The starting design was an antibody Fv of 230 residues, modelled against a DUF6894 domain-containing protein from Bradyrhizobium. It sat across both helices and strands of the target, with the heavy and light chains sharing the interface.

The target sequence, which may be one domain of that protein: MTRYFFDYRPSDSEVAIDETGHELESLDAARAMAFAALGDAAFDKGRDAHEFRLTIDIREGSEVVGTATVTISTT

The starting Fv: VH: QVELVQSGAEVKKPGESLKISCKGSGYTFEFHYIGWVRQAPGKGLEWMGEIFFYNSATEYSPSFQGQVTISADKSISTAYLQWSSLKASDTAMYYCARRIVDQFQFRYWGQGTLVTVSS VL: DIALTQPASVSGSPGQSITISCTGTSSDILGRYLVSWYQQHPGKAPKLMIYENSYRPSGVSNRFSGSKSGNTASLTISGLQAEDEADYYCSSKGSRRREIVFGGGTKLTVL

The two are predicted to dock like this:
């Protein structure tokens, strides 16, 4: 079990730092959680906006060990 | 179409136990929290704690640690807030609200459960 | 302890603009975290009006706008209307074990 932290970036200049983290079995499990969270976030925000980019940085301690991004664009 | 429906108003006496509920519907994503928010009469909103539905992990505000129990039954998409021994100072409106991992705003709220504790 | 400070009350006349402030007691709260605003009418659940500092949920009037600069967030209501009379709360992530923090609330009176 390793504690992974998930920092959420709704834009290039804004971030919400995760200070609590989650105990997970592997980096693959952390990636799966990040993708699921981004999917739910995109579902909610997609009703409010037509174009956005959301990013989660996955940290182990202070080191970014993975990054997940969703980009939504509609015409 | 996300909906949170709370159990009905309660009138109790000091020392009695109570368990109130919050049933969610309209979503399939299991990586979410249900938080509990207290509002004493004429006062502001206070975050009491939350439960992560995926693994039933709980977090309590220090002000409420040991004062209440937060739990869930995932099979019926329901979260609970529970007191073993109510006090008159527990008289308040109690809301449940939903947030997802990494987001710290409550987009969806239950209608509230009024708990009145008086002798 | 980390807290969000709001004025206890503000007032305005129909058609005016008003601004409600929300200031963290430490720059770590608002300098590092996203701010949300809730409207609450008497006897009703809070309603999310602004999230991620400045985004409006679908169905919220564009008369409501949010901003954040440094350690202070602001909710601005333009073209004030009678139905805007309510309590308003800012909110943000807090420190560990205080995942959600609410401001003390501001009562808006429309004169």
């Amino acid at each position: 079990m390793t504690r992974y932290f998930f920092d959420y970036r709704p834009s290039d200049s804004e971030v919400a730092i995760d200070e609590t983290g989650h105990e997970l079995e592997s980096l693959d499990a952390a990636r799966a959680m990040a993708f699921a969270a981004l999917g739910d976030a995109a579902f909610d925000k997609g009703r409010d906006a037509h174009e956005f980019r959301l990013t989660i940085d996955i940290r182990e301690g202070s080191e970014v060990v993975g990054t997940a991004t969703v980009t939504i664009s509609t015409t | 179409q996300v909906e949170l429906v709370q159990s009905g108003a309660e009138v109790k006496k000091p020392g009695e136990s109570l368990k109130i509920s919050c049933k969610g519907s309209g979503y399939t994503f299991e990586f979410h929290y249900i938080g509990w928010v207290r509002q004493a009469p004429g006062k502001g909103l206070e975050w009491m704690g939350e439960i992560f539905f995926y693994n039933s992990a709980t977090e309590y505000s220090p002000s409420f640690q040991g004062q209440v129990t937060i739990s869930a039954d995932k099979s019926i998409s329901t979260a609970y807030l529970q007191w073993s021994s109510l006090k008159a100072s527990d008289t308040a409106m109690y809301y449940c609200a939903r947030r997802i991992v990494d987001q710290f705003q409550f987009r969806y709220w239950g209608q509230g459960t009024l708990v009145t504790v008086s002798s | 302890d980390i807290a969000l400070t709001q004025p206890a009350s503000v007032s305005g006349s129909p058609g005016q603009s008003i601004t409600i402030s929300c200031t963290g007691t430490s720059s770590d709260i608002l300098g590092r975290y996203l701010v949300s605003w809730y409207q609450q009418h008497p006897g009703k659940a809070p309603k999310l009006m602004i999230y991620e500092n400045s985004y409006r949920p679908s169905g919220v009037s564009n008369r409501f706008s949010g901003s954040k600069s440094g350690n202070t967030a602001s909710l601005t209501i333009s073209g004030l209307q009678a139905e805007d009379e309510a309590d308003y709360y800012c909110s943000s992530k807090g420190s560990r074990r205080r995942e959600i923090v609410f401001g003390g609330g501001t009562k808006l009176t429309v004169l």

All structures and binding changes described here came from computation, not from measurements at the bench. Binder residues carry H: or L: for the heavy or light chain, target residues have no prefix, and numbering runs sequentially along each chain.

On the helical side, H:Phe31 lay against Met33 and Ala36, H:Phe29 against Asp40, and H:Phe52 against His22 and Met33. CDR-H3 spanned helix and strand, with H:Ile100 on Asp40 and Ala41, H:Asp102 on Phe6 and Tyr8, and H:Gln103 on Tyr8 and Ala41. Its base met Asp44, Arg47 and Asp48. The light chain followed the target loop from Pro10 to Thr20 and reached Lys45 through CDR-L2. Each variant was made from the best design so far, the incumbent, and compared with it.

Predicted affinity after H:R107N and H:Y108F stood below that of the incumbent. H:Arg107 had formed salt bridges with Asp44 and Asp48, while H:Tyr108 had hydrogen-bonded to Asp44 and Arg47. The variant could not be placed reliably on the target, so its contacts were unknown. Removing both a positive charge and a hydroxyl probably left this polar patch short of partners, though the cost could not be divided between the swaps. Both were dropped.

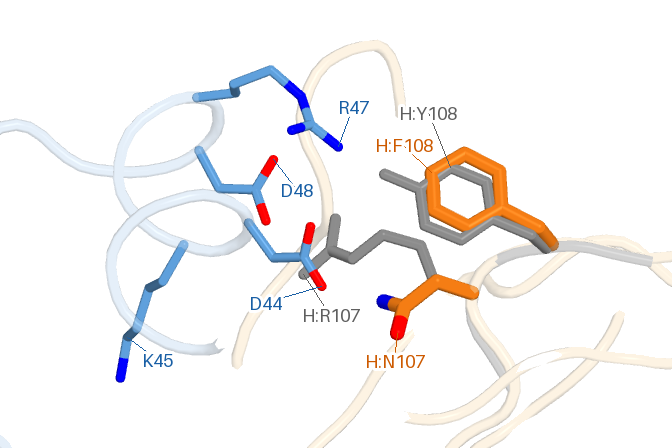
H:R107N and H:Y108F laid onto the earlier pose near Asp44, Lys45, Arg47 and Asp48, with old side chains gray, new ones orange and target residues blue. Dashes in these pictures mark polar contacts in a single prediction; the text follows the consensus of the predictions, so the two can differ.

Against the target, the L:Y55K variant was predicted to perform worse than the incumbent. The tyrosine had rested on Lys45, whereas the lysine variant had no dependable binding pose. An aromatic ring makes a good surface for a lysine's long aliphatic stem, and the swap presumably exchanged that surface for a repelling charge. The tyrosine stayed.

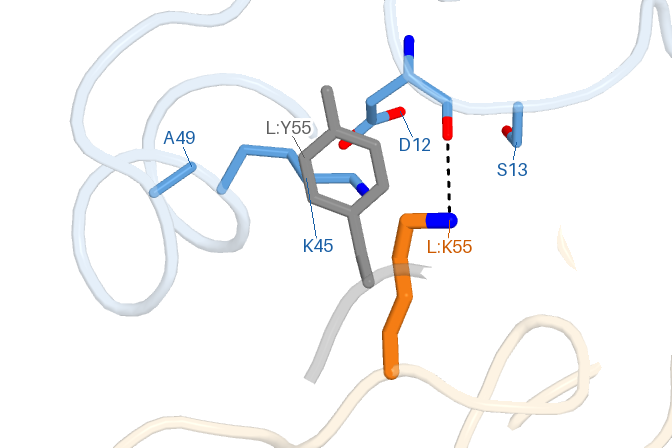
L:Y55K with target residues Asp12, Ser13, Lys45 and Ala49.

For L:N53K, computed affinity showed no real departure from the incumbent. The asparagine's hydrogen bond to Glu14 became a salt bridge, while L:Leu34 lost its packing against Tyr8. An ion pair often gains little over a hydrogen bond once desolvation and the ordering of a long side chain are paid for, which may have been the case here. The swap was not kept.

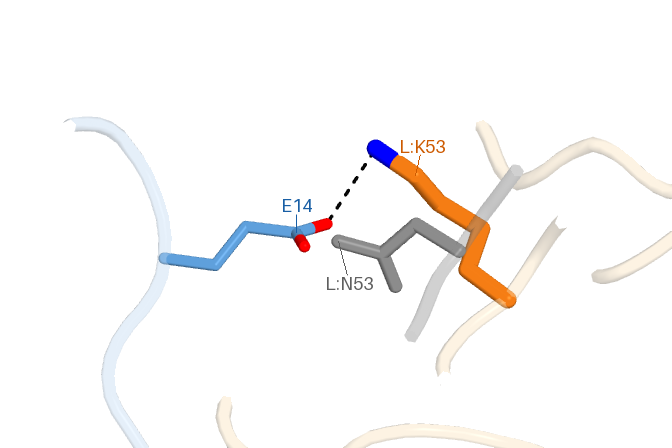
L:N53K beside the target's Glu14.

When H:F29N and H:R107Y were introduced, the modelled complex was weaker. The phenylalanine had covered Asp40 and the arginine had paired with Asp44 and Asp48, but the new pose was too uncertain to interpret. This was another decline on losing H:Arg107, consistent with the acidic patch favoring a cation, although the arginine had again changed alongside another residue. The starting design remained the incumbent.

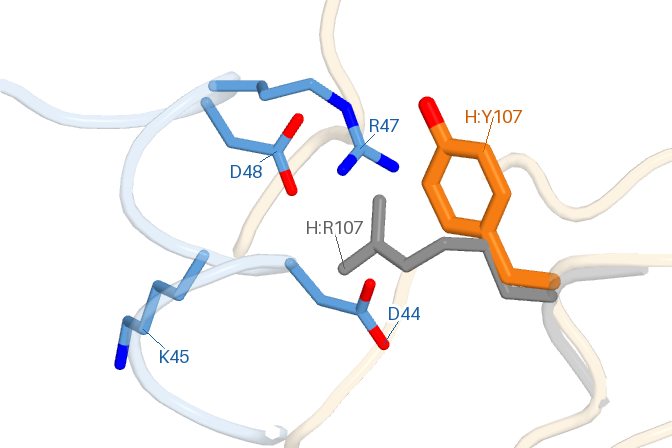
H:R107Y laid onto the earlier pose, with Asp44, Lys45, Arg47 and Asp48 of the target.

After L:N53T and L:Y55R, predicted affinity fell below the incumbent's. The original residues had supplied a hydrogen bond to Glu14 and packing against Lys45, and no trustworthy pose emerged for their replacements. Since lysine at L:55 had been unfavorable by itself, arginine near Lys45 was the natural suspect, but the threonine may have contributed. Neither was carried forward.

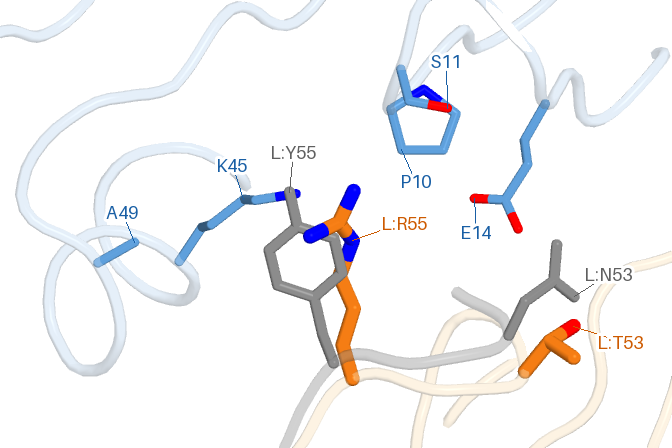
L:N53T and L:Y55R with target residues Pro10, Ser11, Glu14, Lys45 and Ala49.

The variant combining H:Q103I and L:R96G was predicted to bind better than the incumbent. H:Ile103 touched Tyr8 and Ala41 just as the glutamine had, but offered the ring and the methyl group a wholly nonpolar surface. In CDR-L3, L:Arg96 had been close to the like charge of Arg3, whereas the glycine hydrogen-bonded through its backbone to Glu19 and Thr20. Elsewhere, H:Ile100 gained packing against Ala37 and H:Tyr108 against Asp44, while H:Asp102 came off Tyr8. Better hydrophobic matching, relief of repulsion and the backbone bonds were all plausible contributors. The pair went forward together as the new incumbent.

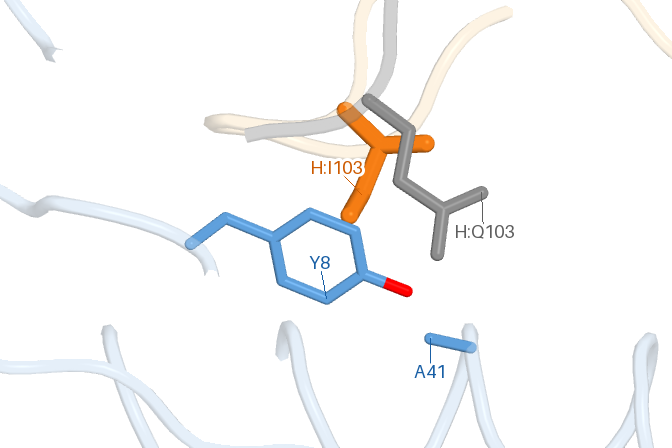
H:Q103I with the target's Tyr8 and Ala41.

The swaps H:I100L and H:D102V brought little change in computed affinity. Leucine held on to Asp40 and Ala41 but lost the isoleucine's contact with Ala37. Valine stayed on Phe6, added Tyr8 and removed a negative charge from beside Asp18. A gain at one position may have offset a loss at the other, or both swaps may have been neutral. The incumbent was retained.

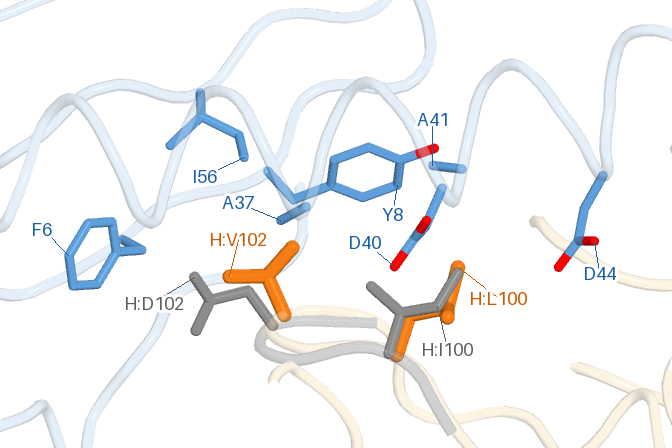
H:I100L and H:D102V among target residues Phe6, Tyr8, Ala37, Asp40, Ala41, Asp44 and Ile56.

With H:D102E and L:R56Y, the modelled complex was about as tight as the incumbent's. Glutamate kept the Phe6 contact and also reached Asp18, but it still set one carboxylate near another. At L:56, arginine and tyrosine alike only grazed Asp48. The chemistry presented to the target had apparently changed too little to matter, and neither swap was adopted.

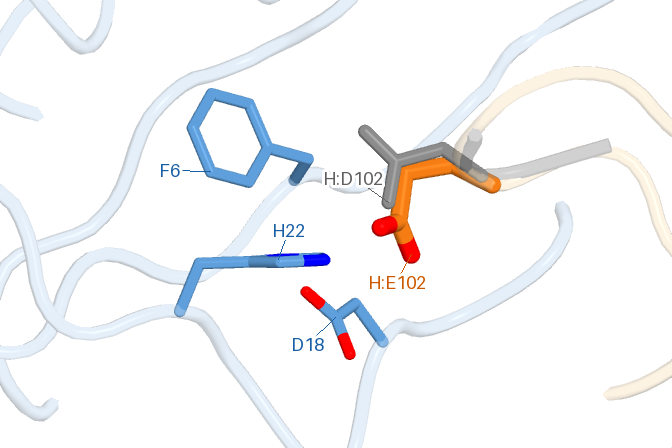
H:D102E with the target's Phe6, Asp18 and His22.

Predicted affinity after L:Y55P was lower than the incumbent's. Proline made no consistent contact where the tyrosine had lain against Lys45, and new packing of H:Tyr54 on Leu24 and H:Asp102 on Asp18 did not compensate. Proline is uncharged, so repulsion could not explain every decline at L:55. The common factor was loss of the tyrosine's ring, although proline may also have strained the loop. The variant was set aside.

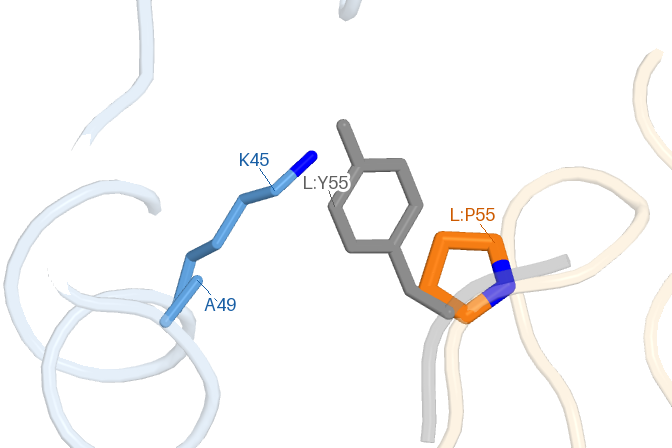
L:Y55P with the target's Lys45 and Ala49.

The variant carrying H:F52G and H:I100F performed far worse than the incumbent in the prediction. H:Phe52 had covered His22 and Met33, and H:Ile100 had fitted against Ala37, Asp40 and Ala41. No convincing arrangement of the complex remained. Glycine probably left a gap, and phenylalanine may have been too bulky so close to the helix, but either could have dominated. Both were discarded.

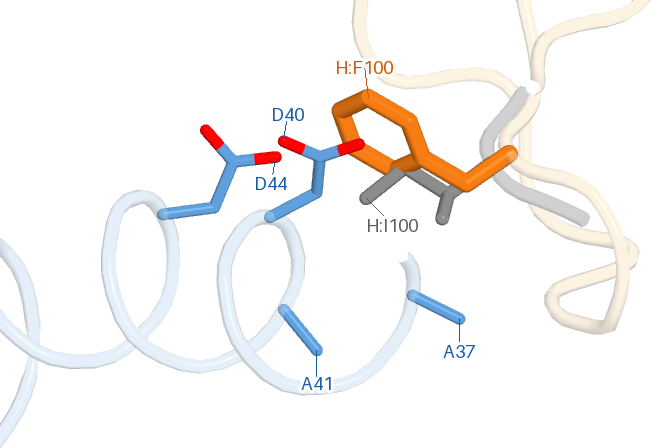
H:I100F with target residues Ala37, Asp40, Ala41 and Asp44.

On its own, H:D102T gave an improvement in computed affinity over the incumbent. Threonine preserved the packing against Phe6 without putting a negative charge next to Asp18. The gain came even though H:Val101 left Ala37 and L:Arg97 moved near the like charge of Arg3. Relief of repulsion at Asp18 was the simplest reading, and it fitted glutamate's lack of benefit. Valine had also removed the charge without a net gain, so either its companion swap had masked the effect or threonine's hydroxyl suited this partly polar site better. H:Thr102 joined the incumbent.

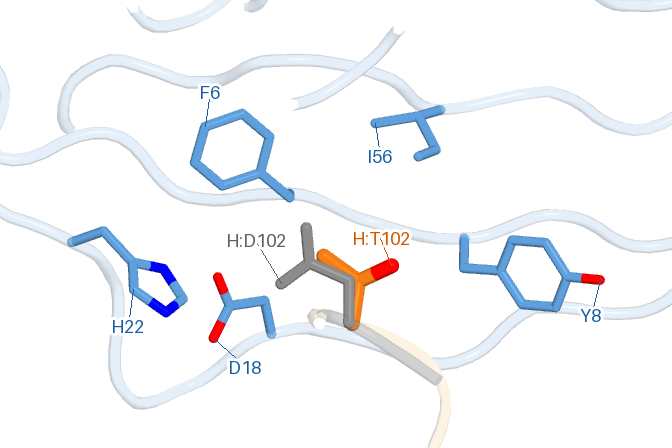
H:D102T with target residues Phe6, Tyr8, Asp18, His22 and Ile56.

When H:F104Y was introduced, the predicted complex was tighter. Both rings lay against Ala16, and the added hydroxyl showed no hydrogen bond to the target, so the local contact did not explain the gain. Around it, H:Thr102 reached Ile56, L:Lys93 settled against Ile17 and L:Arg97 moved away from Arg3, while L:Leu34 lost Ala16. The benefit may have come from this small resettling of the loops. The tyrosine was carried forward.

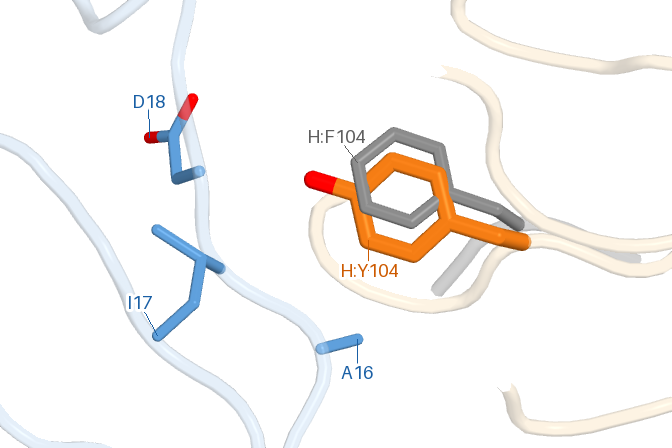
H:F104Y beside the target's Ala16, Ile17 and Asp18.

After H:E59D and L:S58N, predicted affinity stood far below that of the incumbent. H:Glu59 had only brushed Thr20, and the shorter aspartate made no lasting contact. L:Asn58 reproduced the serine's packing against Arg47 and its backbone hydrogen bond to Asp48. These local differences hardly accounted for so large a drop. The likelier cause lay in CDR-H3, where H:Thr102 lost Ile56, H:Ile103 lost Ala41 and H:Tyr104 lost Ala16, although L:Leu34 regained Ala16. It was unclear which swap had disturbed the loop, and neither was kept.

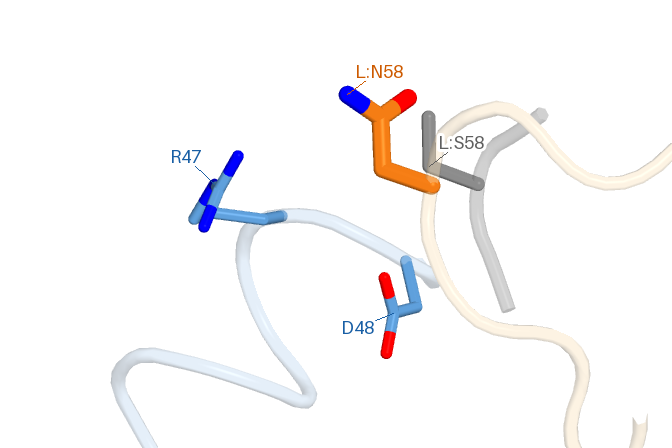
L:S58N with the target's Arg47 and Asp48.

Against the target, the L:K93R variant was computed to perform far worse than the incumbent. The lysine had lain along Ile17, hydrogen-bonded to its backbone and formed a salt bridge with Glu19. Arginine exchanged all of this for a hydrogen bond to Thr20. Packing was also lost between H:Phe29 and Asp40, H:Ile103 and Ala41, and H:Tyr104 and Ala16, and new heavy-chain contacts with Phe6, Ala37 and Asp44 did not make up for it. Positive charge alone was evidently insufficient, perhaps because the broad guanidinium could not fit where the compact ammonium group had. The lysine stayed.

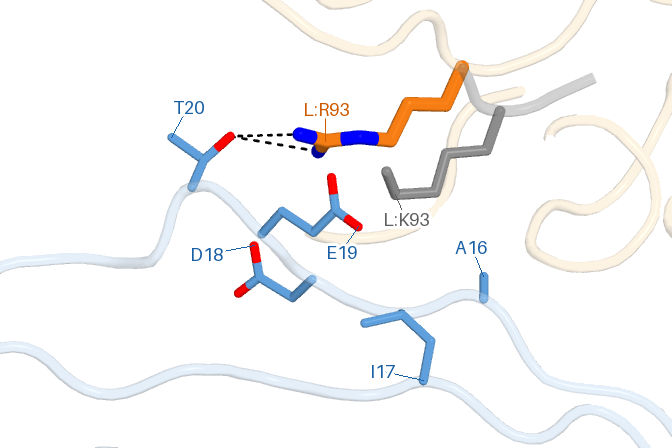
L:K93R along the target stretch from Ala16 to Thr20.

Together, H:F29P and L:Y33S improved predicted affinity over the incumbent. Proline kept the phenylalanine's contact with Asp40 but gave up Ala36. Nearby, H:Tyr27 now lay against Asp40 and hydrogen-bonded to it, while H:Arg98 lost its salt bridge there. L:Tyr33 had by this stage only skimmed Val15, whereas the serine formed a backbone-to-backbone hydrogen bond with it. L:Leu34 also recovered Ala16, and L:Tyr55 lost a contact with Ala49. Smaller residues may have let both CDR1 loops seat more closely, though their contributions could not be separated. Both swaps were kept.

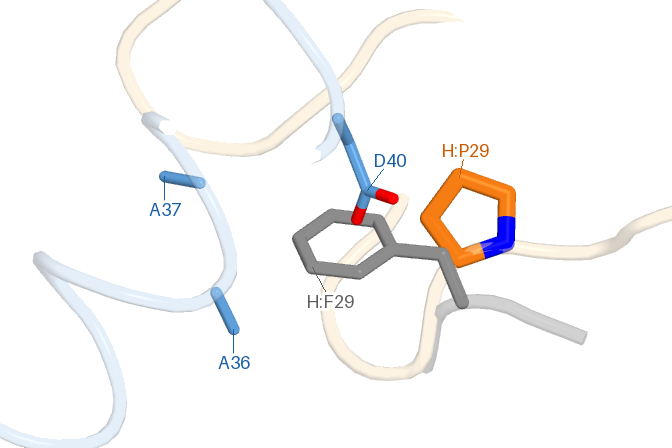
H:F29P with the target's Ala36, Ala37 and Asp40.

That variant was the best of the run, carrying H:F29P, H:D102T, H:Q103I, H:F104Y, L:Y33S and L:R96G. It was predicted to bind far better than the starting design, and its interface was modelled with confidence.

The final Fv: VH: QVELVQSGAEVKKPGESLKISCKGSGYTPEFHYIGWVRQAPGKGLEWMGEIFFYNSATEYSPSFQGQVTISADKSISTAYLQWSSLKASDTAMYYCARRIVTIYQFRYWGQGTLVTVSS VL: DIALTQPASVSGSPGQSITISCTGTSSDILGRSLVSWYQQHPGKAPKLMIYENSYRPSGVSNRFSGSKSGNTASLTISGLQAEDEADYYCSSKGSGRREIVFGGGTKLTVL

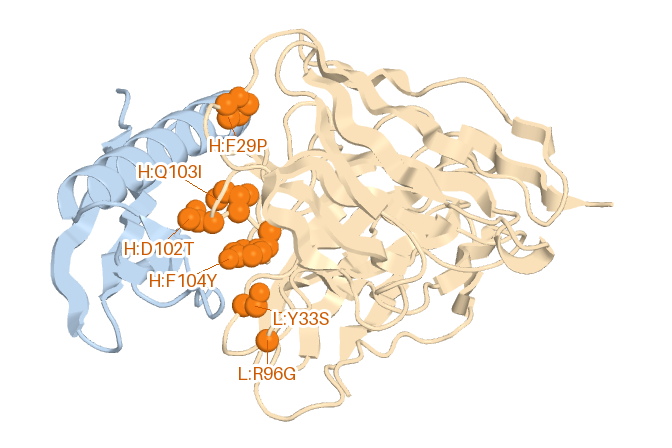
The whole final complex, with the target pale blue, the binder pale orange and the side chains that differ from the start as orange spheres.

The predictions favored an uncharged, largely hydrophobic centre to CDR-H3: isoleucine at H:100 against the helix, threonine at H:102 against Phe6 and Ile56, isoleucine at H:103 against Tyr8 and Ala41, and tyrosine at H:104 over Ala16. The best design also retained aromatic cover from H:Phe31 and H:Phe52 around Met33, and from L:Tyr55 on Lys45. Its charged contacts included lysine at L:93 for Glu19 and, on less isolated evidence, H:Arg107 for Asp44 and Asp48, with H:Tyr108 hydrogen-bonding alongside. Along the target loop, the favored variants had small residues at L:33 and L:96 that bonded through their backbones.

The predictions argued against an acid beside Asp18, replacing the ring at L:55 and, more tentatively, a cation near Arg3 or stripping H:52 while enlarging H:100. They also warned against assuming that conservative swaps are safe, since L:K93R and the pairing of H:E59D with L:S58N each loosened CDR-H3 packing and sharply lowered predicted affinity.